# Editing a minibinder against a Weeksellaceae oxidoreductase protein

A loop histidine, with leucines close by in the sequence, was the most distinctive residue at this site. The target was an oxidoreductase molybdopterin-binding domain-containing protein from Weeksellaceae, and the binder a 91-residue helical minibinder. All structures and binding outcomes here were model predictions, so experiments might disagree.

Target: MKKIQILIFLFVFSSAFSQSDFKLKVSGDVLHPLEFTLSDLSKLKHKNASLKDKDGNTHIYSGIALQDILLKAGVPSGKELHGENLSKYLLVKCTDGYQVLFSLAELDPSIADKNIIIADSVDGKPLPDAKGPLRIVAEGEKKPARSPYQVAALVIGKINK

Starting binder: DDEDDDERAEKRRKKQWKHLAKLVELYIEENPDGPLAEKARELREKVAEARKNGDSQEAAEALFEAAFVLMLGDEGALEKALKVYRKLLAQ

The predicted pose of the binder on its target:
Amino acid sequence: MKKIQILIFLFVFSSAFSQSDFKLKVSGDVLHPLEFTLSDLSKLKHKNASLKDKDGNTHIYSGIALQDILLKAGVPSGKELHGENLSKYLLVKCTDGYQVLFSLAELDPSIADKNIIIADSVDGKPLPDAKGPLRIVAEGEKKPARSPYQVAALVIGKINK
Amino acid sequence: DDEDDDERAEKRRKKQWKHLAKLVELYIEENPDGPLAEKARELREKVAEARKNGDSQEAAEALFEAAFVLMLGDEGALEKALKVYRKLLAQ
């Protein structure tokens, strides 16, 4: 019977396509809503950030500065980050419903000296399947509560008065 | 209300043009001698022409796509995005 060979061939193709369907969505109060594939993100400039994980060890994450992603979507930065723009925020949404919030100011190197990345690798390897494909790494915080796994969306909002 | 919607759309388009010009300029500053530097400078000129001419929202989005794929280093996608832009100008 030739069904076994056909089944193996189809299984390989199905796995490859399923793993490549992920997109990071950037939306909300932005000039240019964006969607990034993992391949898109891999081509952007990467930097390192370290984090002490639950295993008690420090791990080196690699990813894109979160501000660099927001800049591409037209989020105010640098000289534009004044007045009403200072009350704007980034809401990070994860696939399991977890959410964390950053001010635009704390993400902007013209205002704060923080290293906050969206990471696609840890210690030179992709993130584990159960936790990937993307993690926020907010380096230097005493708790990793704002360094969530399974990031799916970045949403810009503002506080209304 | 219709005039207010048009005014808001025009303000947004002006901000989009300004931001697009900023993105292309930042790329050139970071990659002055890279393999796509000449194409990046050509894109800068096209953005400047489009801003001067008051080109449409669709033209802005086509040039933004070009800037996006430029940042990815994808020369083939850049040529495709510029081809889309040129088609919009011919309409």
């Amino acid at each position: 019977m030739k069904k076994i060979q056909i089944l193996i061939f189809l299984f390989v193709f199905s796995s490859a396509f399923s793993q490549s369907d992920f997109k990071l969505k950037v939306s909300g109060d932005v000039l240019h809503p964006l969607e990034f594939t993992l391949s898109d993100l891999s081509k952007l400039k990467h930097k390192n950030a370290s984090l002490k994980d639950k295993d008690g060890n420090t791990h080196i994450y690699s990813g894109i500065a979160l501000q660099d992603i927001l800049l591409k979507a037209g989020v105010p930065s640098g000289k534009e980050l004044h007045g009403e723009n200072l009350s704007k925020y980034l809401l990070v949404k994860c696939t399991d419903g977890y959410q964390v919030l950053f001010s635009l100011a704390e993400l902007d190197p013209s205002i704060a000296d923080k290293n906050i990345i969206i990471a696609d690798s840890v210690d030179g390897k992709p993130l584990p399947d159960a936790k990937g494909p993307l993690r926020i790494v907010a380096e230097g915080e005493k708790k990793p509560a704002r360094s969530p796994y399974q990031v799916a969306a970045l949403v810009i909002g503002k506080i209304n008065k | 209300d219709d005039e207010d919607d048009d005014e808001r759309a025009e303000k947004r388009r002006k901000k989009q043009w300004k931001h697009l010009a900023k993105l292309v300029e930042l790329y050139i500053e970071e990659n002055p001698d890279g393999p796509l530097a000449e194409k990046a400078r050509e894109l800068r000129e096209k953005v400047a022409e489009a801003r001067k001419n008051g080109d449409s929202q669709e033209a802005a989005e086509a040039l933004f796509e070009a800037a996006f794929v430029l940042m990815l280093g994808d020369e083939g996608a850049l040529e495709k995005a510029l081809k889309v832009y040129r088609k919009l100008l011919a309409q």

Each candidate was made from the reference, meaning the best design so far, and compared with it.

## Candidate 1

In K14R/L26A/V69I/M71A, binder M71 had rested against target K72, L26 had grazed target L71, and K14 and V69 had no lasting contact. Predicted binding versus the reference: far weaker. No reliable pose emerged. Shortening M71 or L26 may have removed useful packing, but the edits could not be separated.

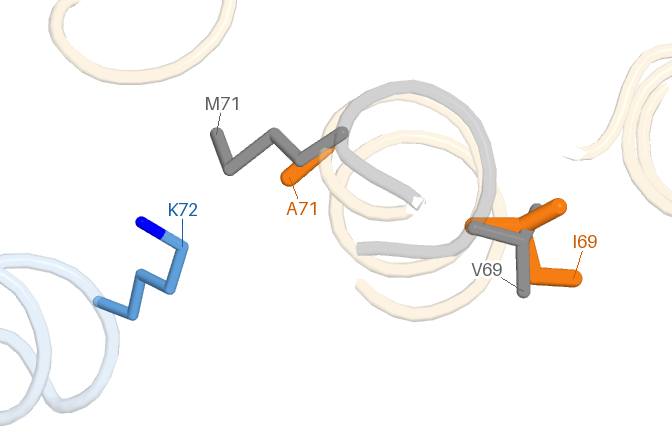
M71A and V69I overlaid on the reference pose with target K72, old side chains in gray, new in orange and target residues in blue. Here and below, any dashes link polar atoms that lie close in one sampled model; a bond that most other predictions lack is treated as absent in the text.

## Candidate 2

R12V/K15R/Q16R/F68Y changed the helix 1 residues around target L31, including backbone hydrogen-bonding partners R12 and Q16, plus F68, which covered target L34 and F36. The computed result was a large regression from the reference. The binder could not be placed confidently. Valine cannot reproduce arginine's side-chain hydrogen bonds, one plausible cause among several.

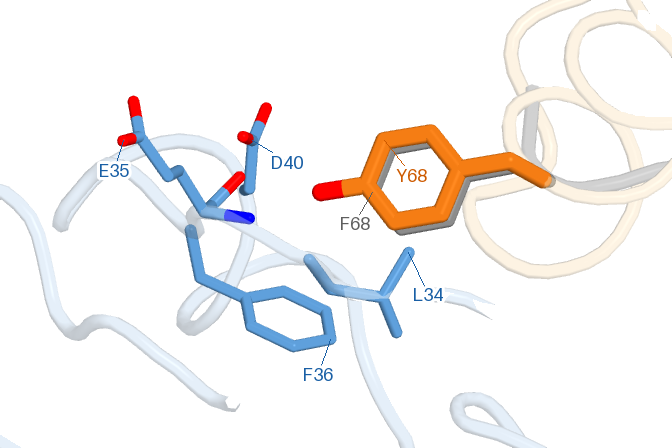
F68Y overlaid on the reference pose with target L34, E35, F36 and D40.

## Candidate 3

Q16K/E61R replaced a glutamine that touched target L31 and H32 and a glutamate with no steady partner. In this variant, predicted recognition of the target was much poorer than in the reference. With no dependable pose, the cause stayed open, though both edits made the binder more positive.

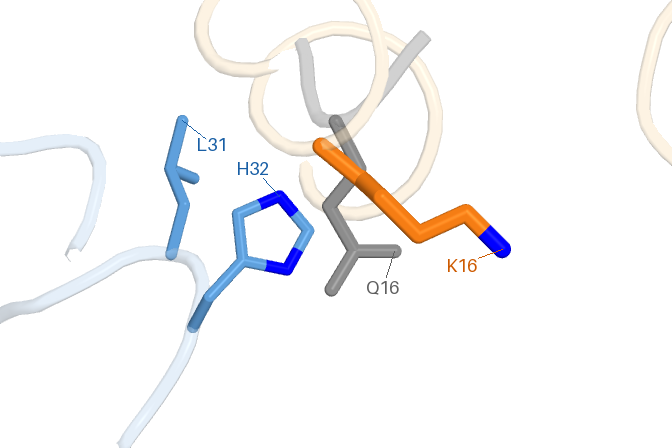
Q16K overlaid on the reference pose with target L31 and H32.

## Candidate 4

E61R/F64N/F68I/M71F reworked helix 3, where F64 met target H32 and L34, F68 met L34 and F36, and M71 met K72. With these edits, modelled binding appeared greatly diminished. The pose was uncertain; replacing both existing phenylalanines may have spoiled the fit over the target's hydrophobic strand residues.

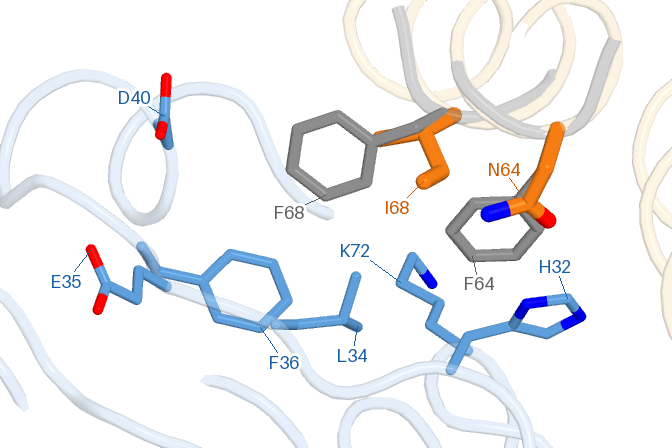
F68I and F64N overlaid on the reference pose with target H32, L34, F36 and nearby residues.

## Candidate 5

H19W/K22Q altered helix 1, where H19 hydrogen-bonded to the backbone of target L71 and G74, and K22 to target S77. The predicted interaction was weakened. Tryptophan spread across target L31, H32 and K72 through G74 and kept the L71 bond, but the G74 and S77 bonds vanished. Binder R12 also released target L31, and L23 left target K72. Extra bulk apparently could not replace those interactions.

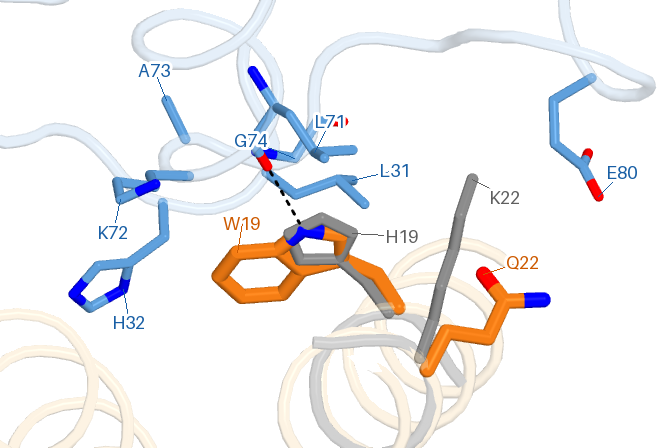
H19W and K22Q with target L31, H32, L71 through G74, and E80.

## Candidate 6

F64I/F68I/M71G/L72F changed the whole contacting face of helix 3, including L72, which lay against target D40, K43 and L44. Benchmarked against the reference, it ranked far lower for predicted binding. No trustworthy pose resulted. Glycine and β-branched isoleucines could have compromised both the helix and its fit.

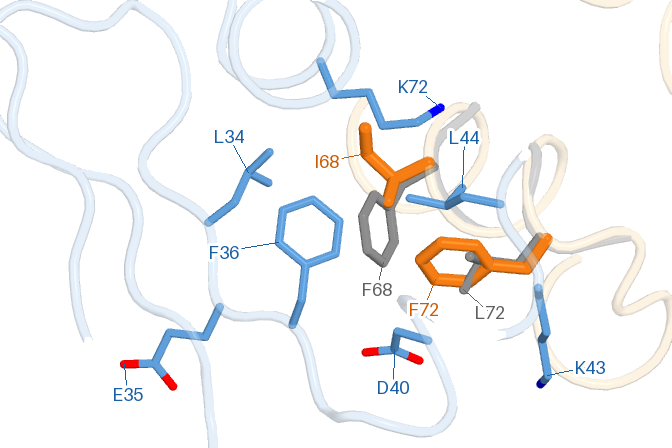
L72F and F68I with target L34, F36, D40, K43, L44 and nearby residues.

## Candidate 7

H19Y/F64Y put tyrosine at two binder positions that had both touched target H32. Expected binding versus the reference: far weaker. The binder's placement was unresolved. Like tryptophan, tyrosine at 19 may have failed to match histidine's hydrogen-bonding geometry, although F64Y could equally have been responsible.

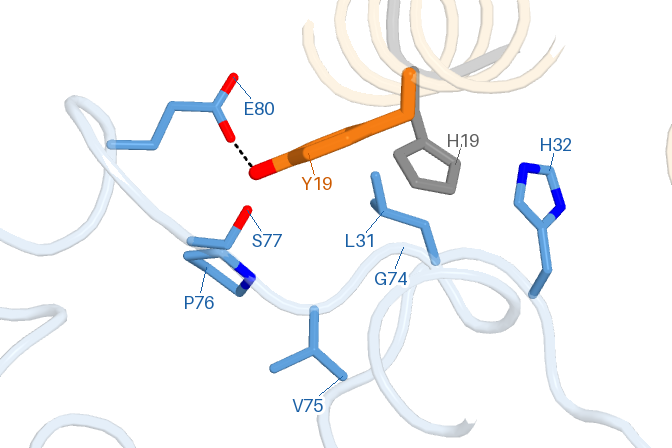
H19Y with target L31, H32, G74 through S77, and E80.

## Candidate 8

A60V/K83A edited positions in helices 3 and 4 that lacked persistent target contacts. The prediction was an improvement on the reference. Neither new residue engaged the target, so contacts did not explain the gain. Both edits were carried forward into the new reference.

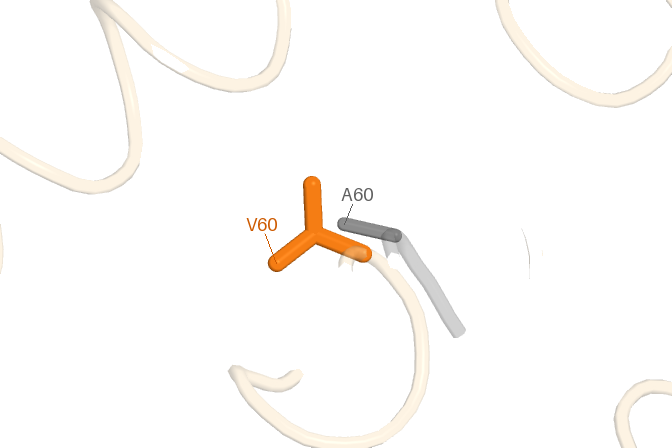
A60V, with no target residue close enough to draw.

## Candidate 9

K15M/L23W changed helix 1 residues that leaned on target L31 and on target L71 and K72, respectively. Computed recognition was far poorer than in the reference. M15 retained L31, but W23 reached only K72, and binder K22 lost its bond to target S77. The indole may have been too bulky, though it was not tested alone.

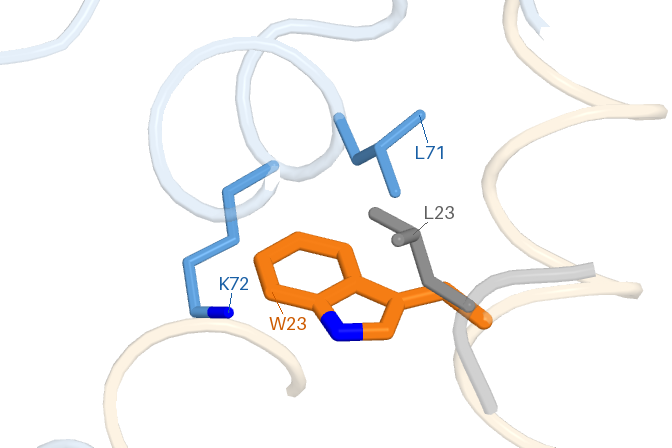
L23W with target L71 and K72.

## Candidate 10

In L20I/F68M/M71I/K87E, F68 had covered target L34 and F36, M71 had met target K72, and L20 and K87 had no stable contact. With these edits, predicted binding appeared enhanced, and all four entered the reference.

I20 now touched target H32, as did H19 once more. M68 kept L34 and F36 while adding target K72, whereas I71 only brushed the target and L23 left target L71. Closer packing around H32 and methionine's flexible reach were plausible contributors.

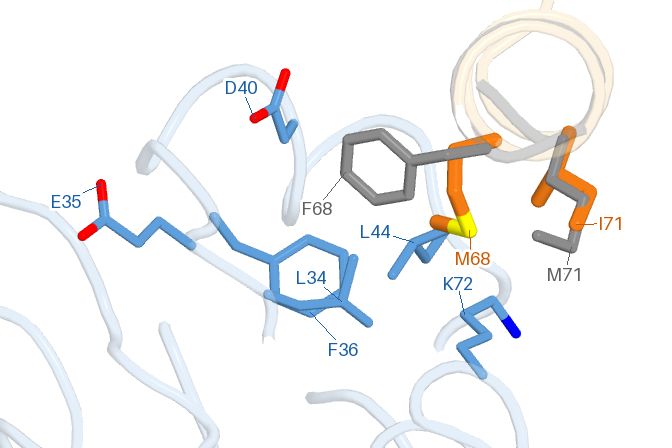
F68M and M71I with target L34, F36, L44, K72 and nearby residues.

## Candidate 11

I20L/K39L/G54N/I71E changed I20, which touched target H32, I71, which skimmed target L44 and K72, and two noncontacting positions. The modelled interaction was weakened. E71 formed a salt bridge with target K72, but binder positions 19 and 20 both lost their packing against H32. The charge pair seemingly did not compensate, perhaps because pairing charges carries a desolvation cost.

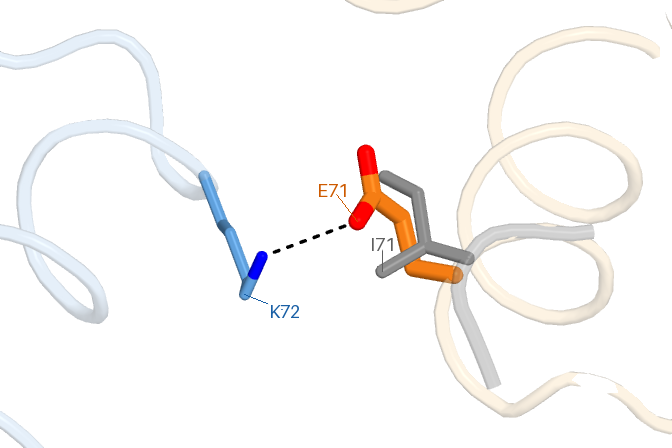
I71E with target K72, the reference binder overlaid on the new pose.

## Candidate 12

Q16H alone replaced the glutamine that bonded to the target L31 backbone and nestled against L31 and H32. Against the reference, it ranked lower for predicted binding. Histidine kept the bond, but the pose shifted: binder positions 16, 19 and 20 lost their packing against H32, and binder L72 left target L44. The rigid ring probably fitted less well than glutamine.

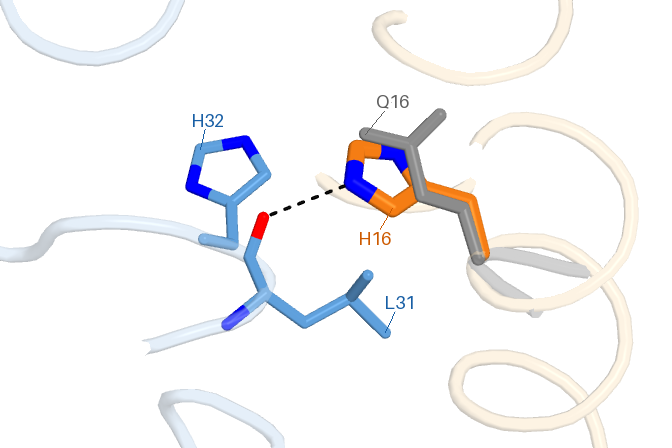
Q16H with target L31 and H32, the reference binder overlaid on the new pose.

## Candidate 13

K46A trimmed a helix 2 lysine with no regular target partner. Predicted binding versus the reference: about equivalent. Alanine made no steady contact either, consistent with a position outside the interface, and the edit was not kept.

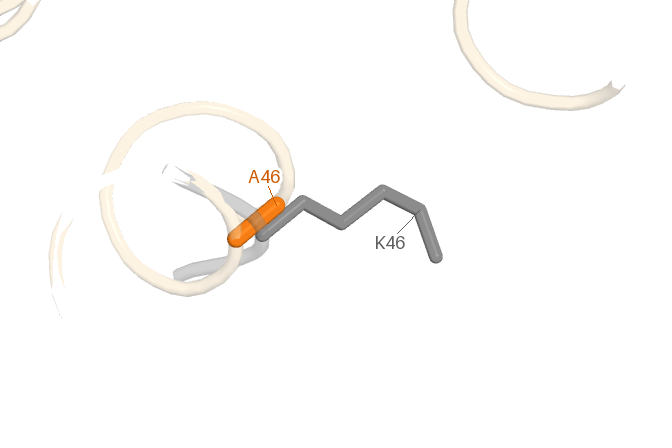
K46A, with no target residue within drawing range.

## Candidate 14

Q16R/E45A changed the glutamine beside target L31 and H32 and a noncontacting helix 2 glutamate. The computed outcome was a regression from the reference. Arginine preserved glutamine's contacts, yet the pose moved and binder R12 lost its bond to the L31 backbone. A second arginine one turn from R12 may have crowded or repelled it, though E45A could not be excluded.

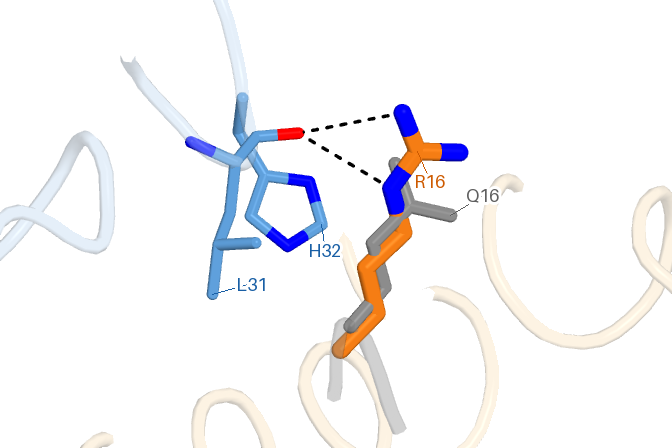
Q16R with target L31 and H32.

## Candidate 15

V69A shortened a helix 3 residue that had no sustained target contact. Predicted recognition improved over the reference, and the edit was kept. Alanine also stayed off the target, so contacts offered no explanation. Its greater helix propensity might have steadied neighboring M68 and L72.

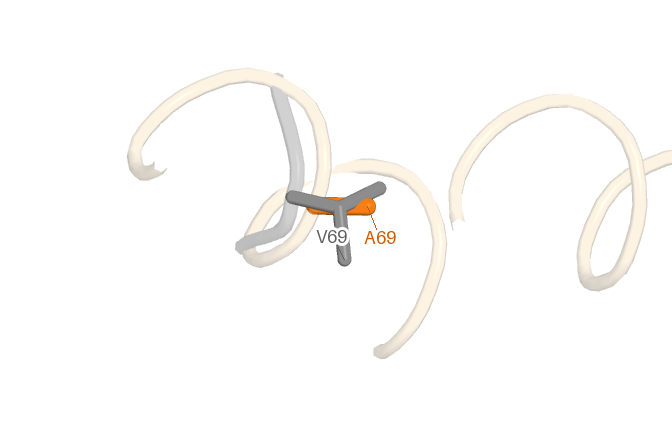
V69A, with no target residue near enough to show.

## The final design

Candidate 15 was the best overall, with predicted binding far better than the start. It carried L20I/A60V/F68M/V69A/M71I/K83A/K87E and had a confidently modelled interface.

Final binder: DDEDDDERAEKRRKKQWKHIAKLVELYIEENPDGPLAEKARELREKVAEARKNGDSQEAVEALFEAAMALILGDEGALEKALAVYRELLAQ

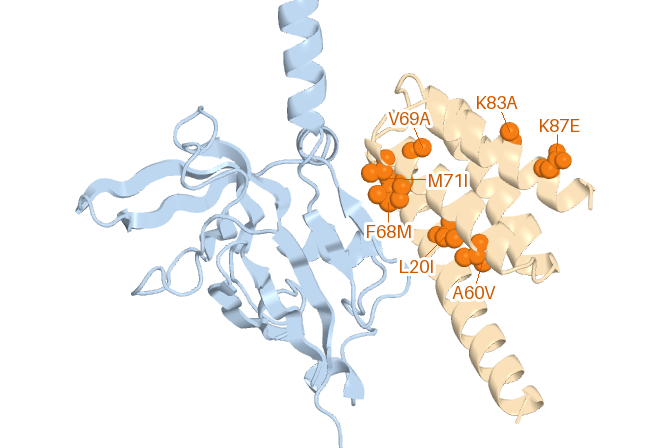
The final complex, with the target pale blue, the binder pale orange and changed side chains as orange spheres.

## What this target wants

On helix 1, the predictions favored polar side chains that hydrogen-bonded to the target backbone: R12 to V30 and L31, Q16 to L31, and H19 to L71 and G74. Target H32 was surrounded by binder Q16, H19, I20 and F64, with H19 also hydrogen-bonding to it. Binder K15 lay along target L31, and L23 against target K72.

On helix 3, they favored hydrophobic side chains: aromatic F64 and flexible M68 over target L34, M68 also reaching F36 and K72, and L72 against target D40, K43 and L44. Away from the contacts, alanine was preferred to valine at 69.

The predictions argued against replacing Q16, placing larger aromatics at 19 or 23, remodelling F64 and F68 together, or trading H32 packing for a salt bridge. Of those warnings, only Q16H rested on an isolated edit.